Engineer: The target is a response regulator from Micrococcales, possibly just one domain of it: MRRHALRSAVVIEDDDGIRALISAVLERAGLSVIEAANGHDGIEAVHGSDPEIVTVDIRMPGIDGFETTRRIREISDAVVIVLSARAADADEVESLRAGADVYVQKPFRPRELGALIDERLRERA

The starting binder is a nanobody: QVQLQESGGGLVQPGGSLRLSCAASGFTLSNYLMSWVRQAPGEGREWVSTIDLDDDDTYYADSVEGRFTIARDNVKNTLYLLMDSLKSDDTAVYYCARYEWGDSGANFYYWGQGTQVTVSS

The two are predicted to dock like this:
Amino acid sequence: MRRHALRSAVVIEDDDGIRALISAVLERAGLSVIEAANGHDGIEAVHGSDPEIVTVDIRMPGIDGFETTRRIREISDAVVIVLSARAADADEVESLRAGADVYVQKPFRPRELGALIDERLRERA
Amino acid sequence: QVQLQESGGGLVQPGGSLRLSCAASGFTLSNYLMSWVRQAPGEGREWVSTIDLDDDDTYYADSVEGRFTIARDNVKNTLYLLMDSLKSDDTAVYYCARYEWGDSGANFYYWGQGTQVTVSS
């Protein structure tokens, strides 16, 4: 029996449907997914699971995705992918300053997000 | 005007099958992510399935994987959900949804009136 290190991801997204879709994309990439509906639960999940990938939606009630990203970077070297609907350079700059590795502008296609994830997993290997 | 109209629901016995339809008007289905979501009594909306643009790449919730099939007919501008091996847990109102992104678009923006699926236990 092979003992294995779980390759895990955390999805931080307040919309149930979008969160489930992103989880399905990550699962297809071979990751075990932990879902969080808000930034605080997401930070707890990152601490508890030490994931390889974290996706963070910028617009959430409570602490926003920028603050969530900052706190995650304090405790993790995971690949942090920030998702935002805004086409403003300021959101991209703020995401990177907060510690994000990748900024993804919505709308995104599930296939394109999956390809990005596969690429980043290969780079970490 | 964007409109989505679901149909094809009904009362079925466990193990039965249904095909749901969603007729779209005011937009071209293949230009958008299209999803099925469902809502059981007293519960929030649960994502069921999504079909991607162009290539019919499909995604399913674990609870329906292997039993449900999402499909799109671009000539009829109609989205389908073929449901097999139905269980009592599948009882819900099913909505066809056009997916939107954004601050206000974190939820699905356009959906129809829904169609009721009831699986008798």
């Amino acid at each position: 029996m092979r003992r294995h290190a779980l390759r895990s991801a955390v999805v931080i997204e307040d919309d149930d449907g979008i969160r489930a879709l992103i989880s399905a994309v990550l699962e297809r990439a071979g990751l075990s997914v932990i879902e969080a509906a808000n930034g605080h639960d997401g930070i707890e999940a990152v601490h508890g699971s030490d994931p390889e990938i974290v996706t963070v939606d910028i617009r959430m009630p409570g602490i926003d995705g920028f603050e969530t990203t900052r706190r995650i970077r304090e405790i993790s070297d995971a690949v942090v992918i920030v998702l935002s609907a805004r086409a403003a350079d300021a959101d991209e700059v703020e995401s990177l300053r907060a510690g994000a590795d990748v900024y993804v502008q919505k709308p995104f296609r599930p296939r394109e997000l999956g390809a990005l994830i596969d690429e980043r997993l290969r780079e970490r290997a | 005007q964007v409109q989505l109209q679901e149909s094809g629901g009904g009362l079925v016995q466990p193990g039965g099958s249904l095909r749901l339809s969603c007729a779209a008007s005011g937009f071209t289905l293949s230009n958008y992510l299209m999803s099925w979501v469902r809502q059981a009594p007293g519960e929030g909306r649960e994502w069921v399935s999504t079909i991607d643009l162009d290539d019919d790449d499909t995604y399913y919730a674990d609870s329906v994987e292997g039993r449900f099939t999402i499909a799109r007919d671009n000539v009829k501008n109609t989205l389908y959900l073929l449901m097999d091996s139905l269980k009592s847990d599948d009882t819900a109102v099913y909505y066809c949804a056009r997916y939107e992104w954004g601050d206000s678009g974190a939820n699905f923006y356009y959906w129809g009136q829904g169609t009721q699926v009831t699986v008798s236990s």

Where do they meet?

Analyst: Numbering runs sequentially along each chain, not by an antibody scheme. The target offers a hydrophobic patch made of helical I18, L21, A24, V25 and P110 and loop residues P107 and F108, bordered by D15, E27, R28, R59, K106, R109 and R111. The binder covers it with framework W47, L33 in CDR1, Y59 in CDR2, and Y99 and W101 in CDR3, while CDR2 aspartates pair with target arginines. All structures and binding outcomes here are computed, with no measured affinities behind them.

Engineer: What do Y99I and N107V do together in CDR3?

Analyst: Predicted binding is stronger, and this mutant becomes the working design. I99 rests against target I18, as the tyrosine does. V107 sits against target D15 and I18, which asparagine only grazes. Binder Y109 also gains contact with target D15, and binder Y59 hydrogen-bonds to the target R111 backbone. Compact hydrophobic side chains may fit better around I18, but neither mutation can be credited alone.

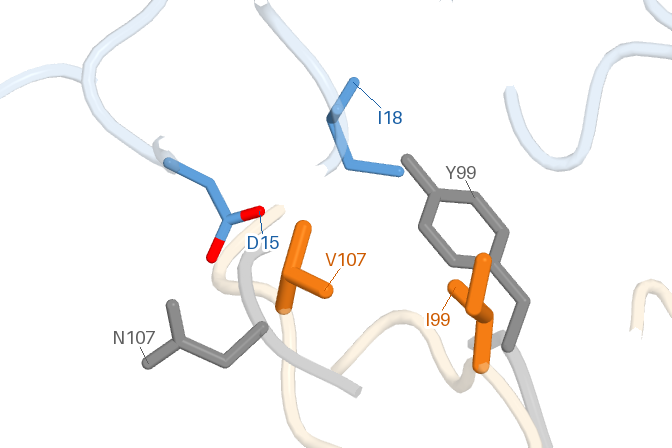
Y99I and N107V beside target D15 and I18, with old side chains gray, new ones orange and target residues blue. The close-ups each come from a single predicted structure, whose polar contacts are dashed; some don't hold up in repeat predictions, and the text doesn't count them.

Engineer: And S104W, in the same loop?

Analyst: It weakens predicted binding. Serine lies at the edge of target R59 and A85, and tryptophan merely brushes R59 and R86. The large ring apparently finds nowhere to bury itself among these arginines.

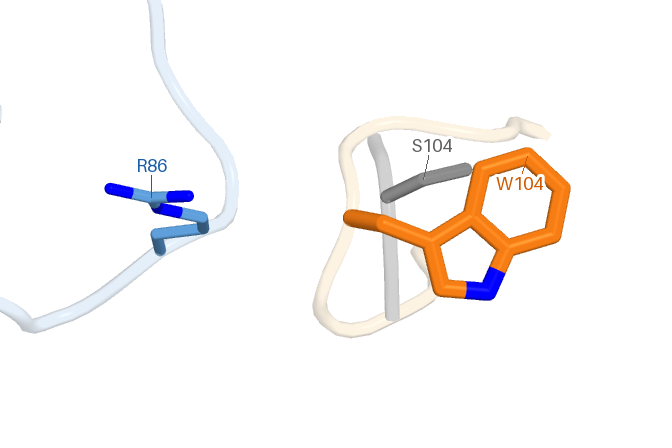
S104W with target R86.

Engineer: What about L33I in CDR1?

Analyst: Predicted binding is far weaker. Leucine lies against target P110, whereas isoleucine only skims F108, R109 and P110. Binder V107 and Y109 also lose their packing against target D15, and new polar contacts to target R111 do not compensate. Since the side chains are isomers, shape seems to matter here beyond hydrophobicity.

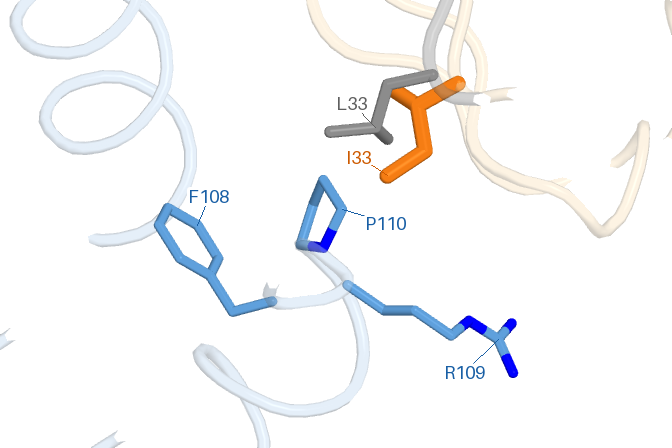
L33I with target F108, R109 and P110.

Engineer: How does W101G in CDR3 fare?

Analyst: This mutant has weaker predicted binding. Tryptophan spans target I18, K106, P107 and F108, while glycine hardly reaches P107. Removing the ring probably leaves that surface uncovered. Binder Y59 also loses its hydrogen bond to the target R111 backbone, although binder D52 gains one.

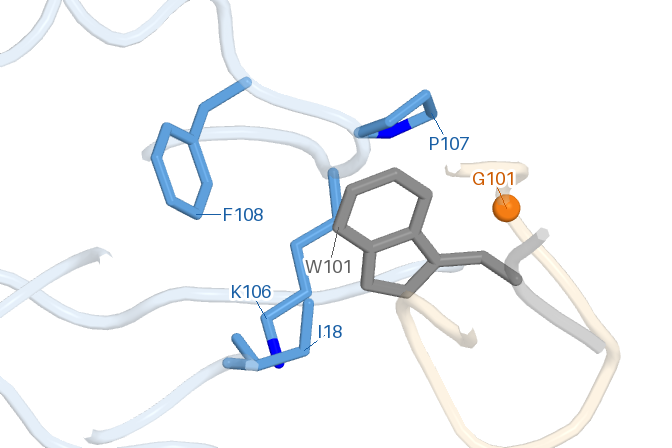
W101G with target I18, K106, P107 and F108.

Engineer: What happens with V107H?

Analyst: Predicted binding is about the same, so valine stays. Histidine loses target I18 and keeps only a glancing contact with D15. Binder A106 takes up packing against target I18 as binder W101 gives it up, and binder Y109 lets go of target D15. The loop may compensate by rearranging, so valine itself does not look essential.

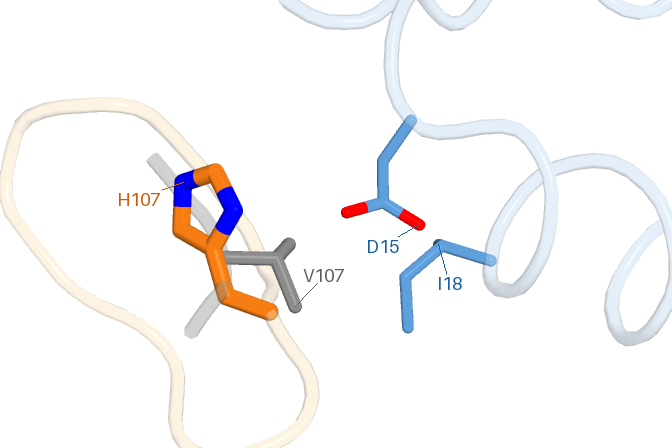
V107H with target D15 and I18.

Engineer: Suppose D52V in CDR2 comes with G102W in CDR3.

Analyst: The pair makes predicted binding much weaker. V52 retains contact with target P110 but cannot form the aspartate's salt bridge to R109. W102 just reaches target A85, where glycine has no lasting contact, and binder L33 comes away from target P110. The lost charge pair is a plausible cause, though the mutations are not separated.

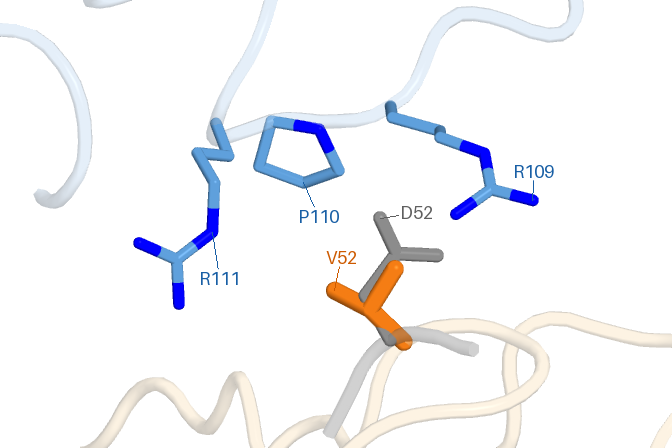
D52V with target R109, P110 and R111.

Engineer: And L33N in CDR1 with D56G in CDR2?

Analyst: Predicted binding is far weaker, and the complex cannot be placed reliably, so there are no new contacts to interpret. In the working design, L33 meets target P110 and D56 has no consistent partner. A polar amide could suit the proline ring poorly, which fits the sensitivity seen with L33I, but the glycine might also loosen CDR2.

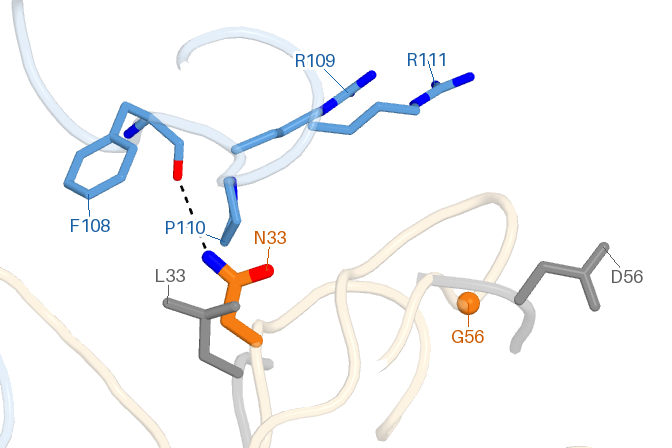
L33N and D56G with target F108, R109, P110 and R111.

Engineer: What does G105N do in CDR3?

Analyst: Binding is predicted to be weaker. Glycine lightly touches target A85 and K106, while asparagine leans on target R59, and binder V107 loses its packing against target D15. This loop may need glycine's small size or backbone freedom more than an added contact.

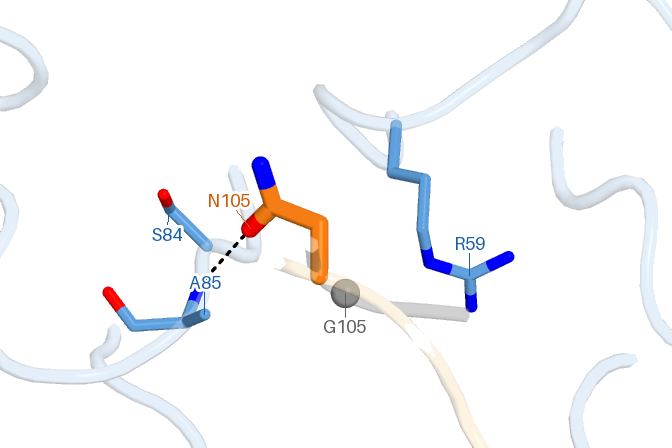
G105N with target R59, S84 and A85.

Engineer: How about S104D?

Analyst: It strengthens predicted binding and joins the working design. Serine's marginal contact with target R59 becomes a salt bridge, and binder D57 gains another with target R111. Set beside S104W, this suggests that the position benefits from complementary charge rather than bulk.

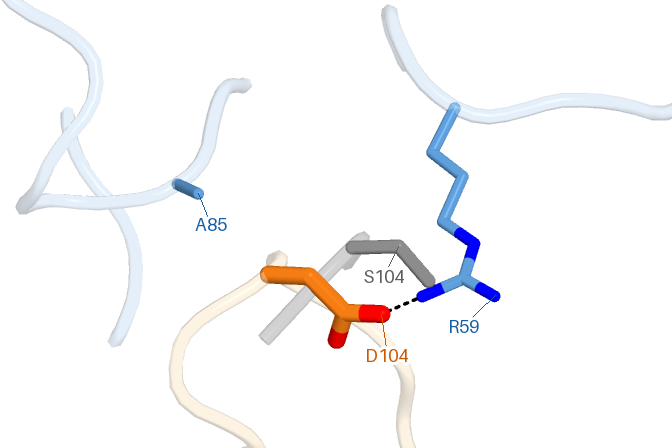
S104D with target R59 and A85.

Engineer: What comes of Y59S in CDR2 with D103N in CDR3?

Analyst: Much weaker predicted binding, with no trustworthy arrangement of the complex. In the working design, binder Y59 stretches across target L21, A24, V25, R28 and P110, while D103 only grazes target A85 and R86. Serine cannot cover the same area as a ring, making it the likelier cause, but removing a negative charge near an arginine could contribute.

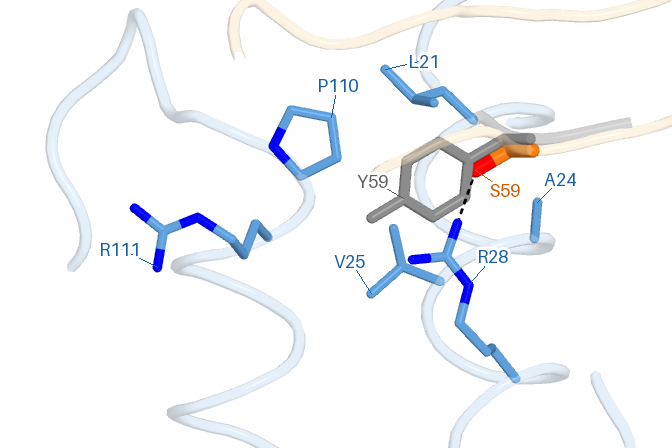
Y59S with target L21, A24, V25, R28, P110 and R111.

Engineer: And G105S with Y109T, both in CDR3?

Analyst: Predicted binding comes out weaker. The glycine's backbone hydrogen bond to target K106 gives way to a serine hydrogen bond with the target's D57. Threonine loses the tyrosine's packing and hydrogen bond with target D15. Binder W101 and V107 also leave target I18 as binder A106 moves in. The loop seems to settle less favorably, and either mutation could be responsible.

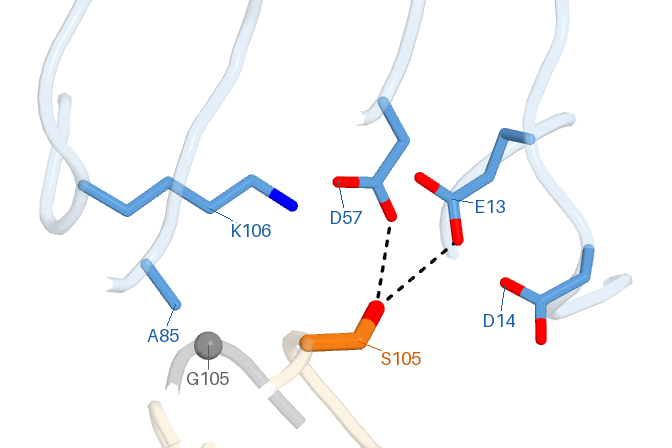
G105S with target E13, D14, D57, A85 and K106.

Engineer: What is the effect of D55L in CDR2?

Analyst: Predicted binding is essentially unchanged, and the working design keeps aspartate. D55 has no stable partner in this comparison, while leucine lies along target R109 and R111. Binder D52 meanwhile loses contact with target P110, so gain and loss may cancel.

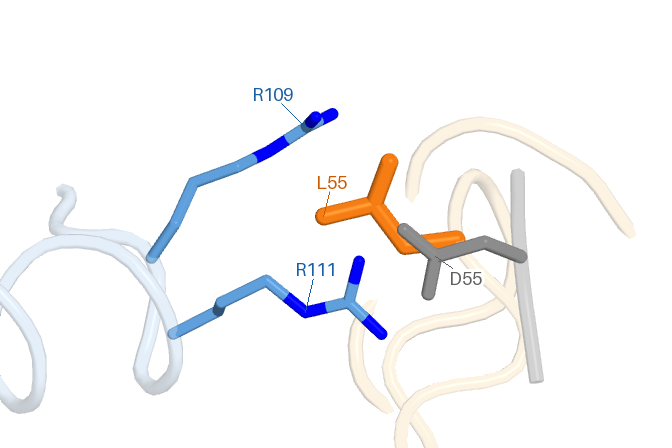
D55L with target R109 and R111.

Engineer: And its neighbor, D54L?

Analyst: Here predicted binding is stronger, so the mutation is kept. A salt bridge to target R109 is exchanged for packing against the same residue. Arginine has a hydrocarbon stem that leucine can cover, and with binder D52 available to pair with the charge, another aspartate may be worth less than that packing.

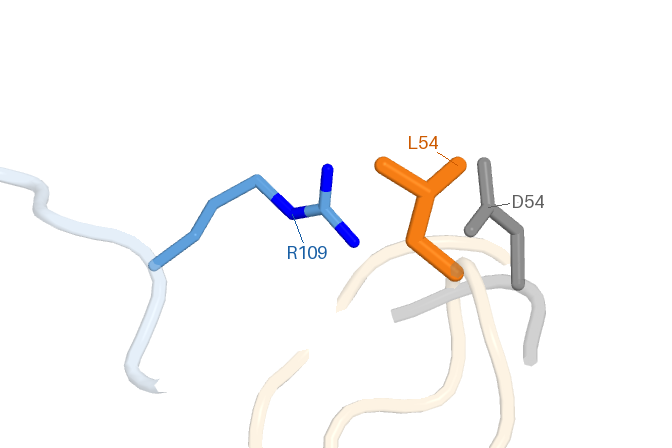
D54L with target R109.

Engineer: How do W101M and Y109N do in CDR3?

Analyst: Together they weaken predicted binding. Methionine keeps target K106, P107 and F108 but misses I18, and asparagine lacks the tyrosine's hold on target D15. Binder V107 also slips off both I18 and D15. The aromatic rings may help seat the loop, though their shares cannot be told apart.

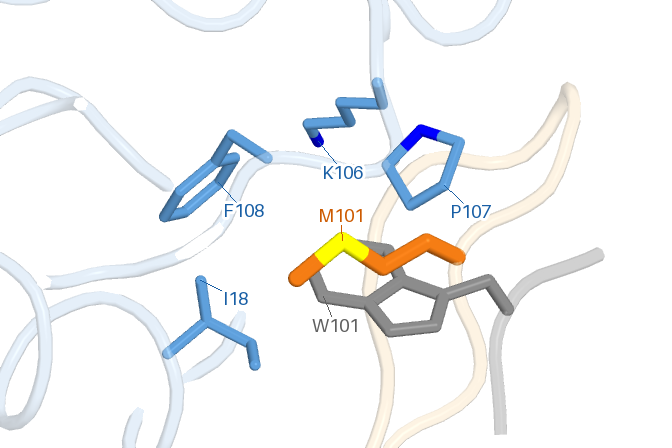
W101M with target I18, K106, P107 and F108.

Engineer: What about D57I in CDR2 with I99W in CDR3?

Analyst: Predicted binding is far weaker. I57 still touches target R111 but forfeits the salt bridges to R28 and R111. W99 reaches beyond target I18 to G17 and L21, yet binder V107 and Y109 lose packing against target D15, and binder L53 replaces L54 against target R109. Lost charge pairing, crowding by tryptophan, or both could explain it.

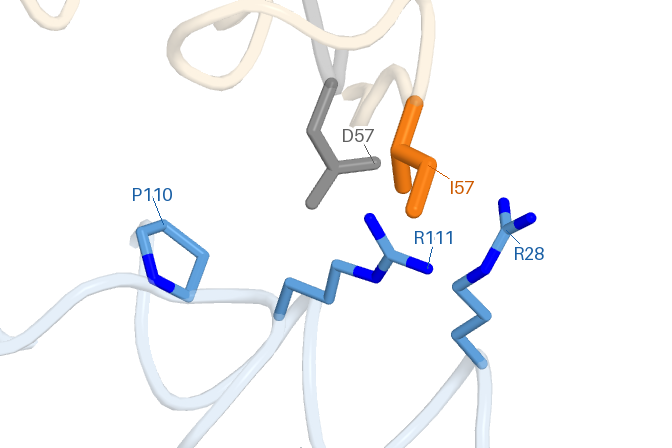
D57I with target R28, P110 and R111.

Engineer: And Y59M with G105Y?

Analyst: That mutant's predicted binding is much weaker. Methionine meets the same target residues as binder Y59, minus the hydrogen bond to R28. Y105 only brushes target A85, where glycine brushes A85 and K106. Binder D52, W101 and V107 lose packing against target P110, I18 and D15, respectively. G105N hints that replacing glycine is part of the cost, but the contacts do not apportion it.

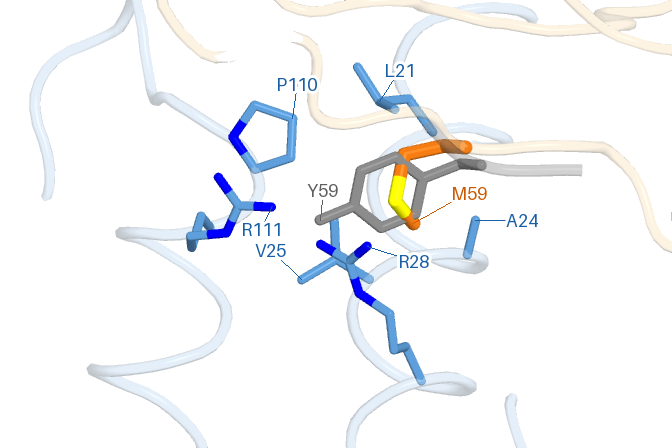
Y59M with target L21, A24, V25, R28, P110 and R111.

Engineer: Which design ranks best overall?

Analyst: The one carrying D54L, Y99I, S104D and N107V: QVQLQESGGGLVQPGGSLRLSCAASGFTLSNYLMSWVRQAPGEGREWVSTIDLLDDDTYYADSVEGRFTIARDNVKNTLYLLMDSLKSDDTAVYYCARIEWGDDGAVFYYWGQGTQVTVSS

Its predicted binding is far stronger than the starting design's, and its interface is modelled with confidence.

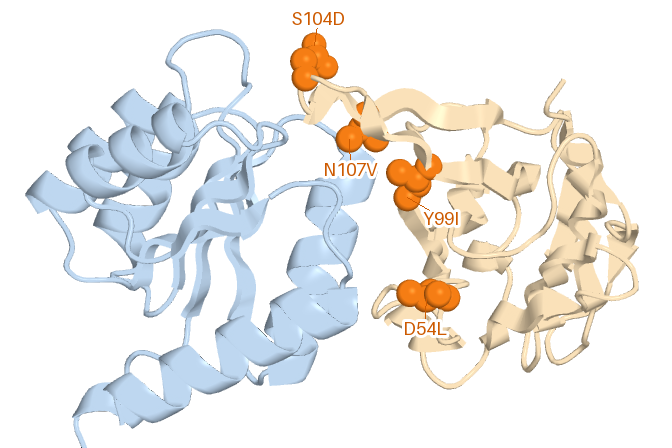
The whole final complex, with the target pale blue, the binder pale orange and side chains that differ from the start as orange spheres.

Engineer: So what does this target want from a binder?

Analyst: The predictions favor closely fitted hydrophobic side chains at the center: binder L33 on target P110, Y59 across the target helix from L21 to R28, and W101 between target I18 and F108. Binder W47 and T50 also cover target L21, though no mutant tests them. Near target I18 and D15, the favored binder combination is compact I99 and V107 with hydrogen-bonding Y109, and histidine is tolerated at 107.

Around the rim, they favor aspartates facing arginines: binder D52 with target R109, binder D57 with target R28 and R111, and binder D104 near target R59, although that bridge is not among the final model's contacts. Binder position 54 does better with leucine, and 55 accepts either leucine or aspartate.

In the binder, the predictions argue against reshaping L33, stripping the W101 side chain, replacing G105 or putting a bulky ring at 104. Changes to D52, D57, Y59 and Y109 also look costly, though that evidence comes only from paired mutations.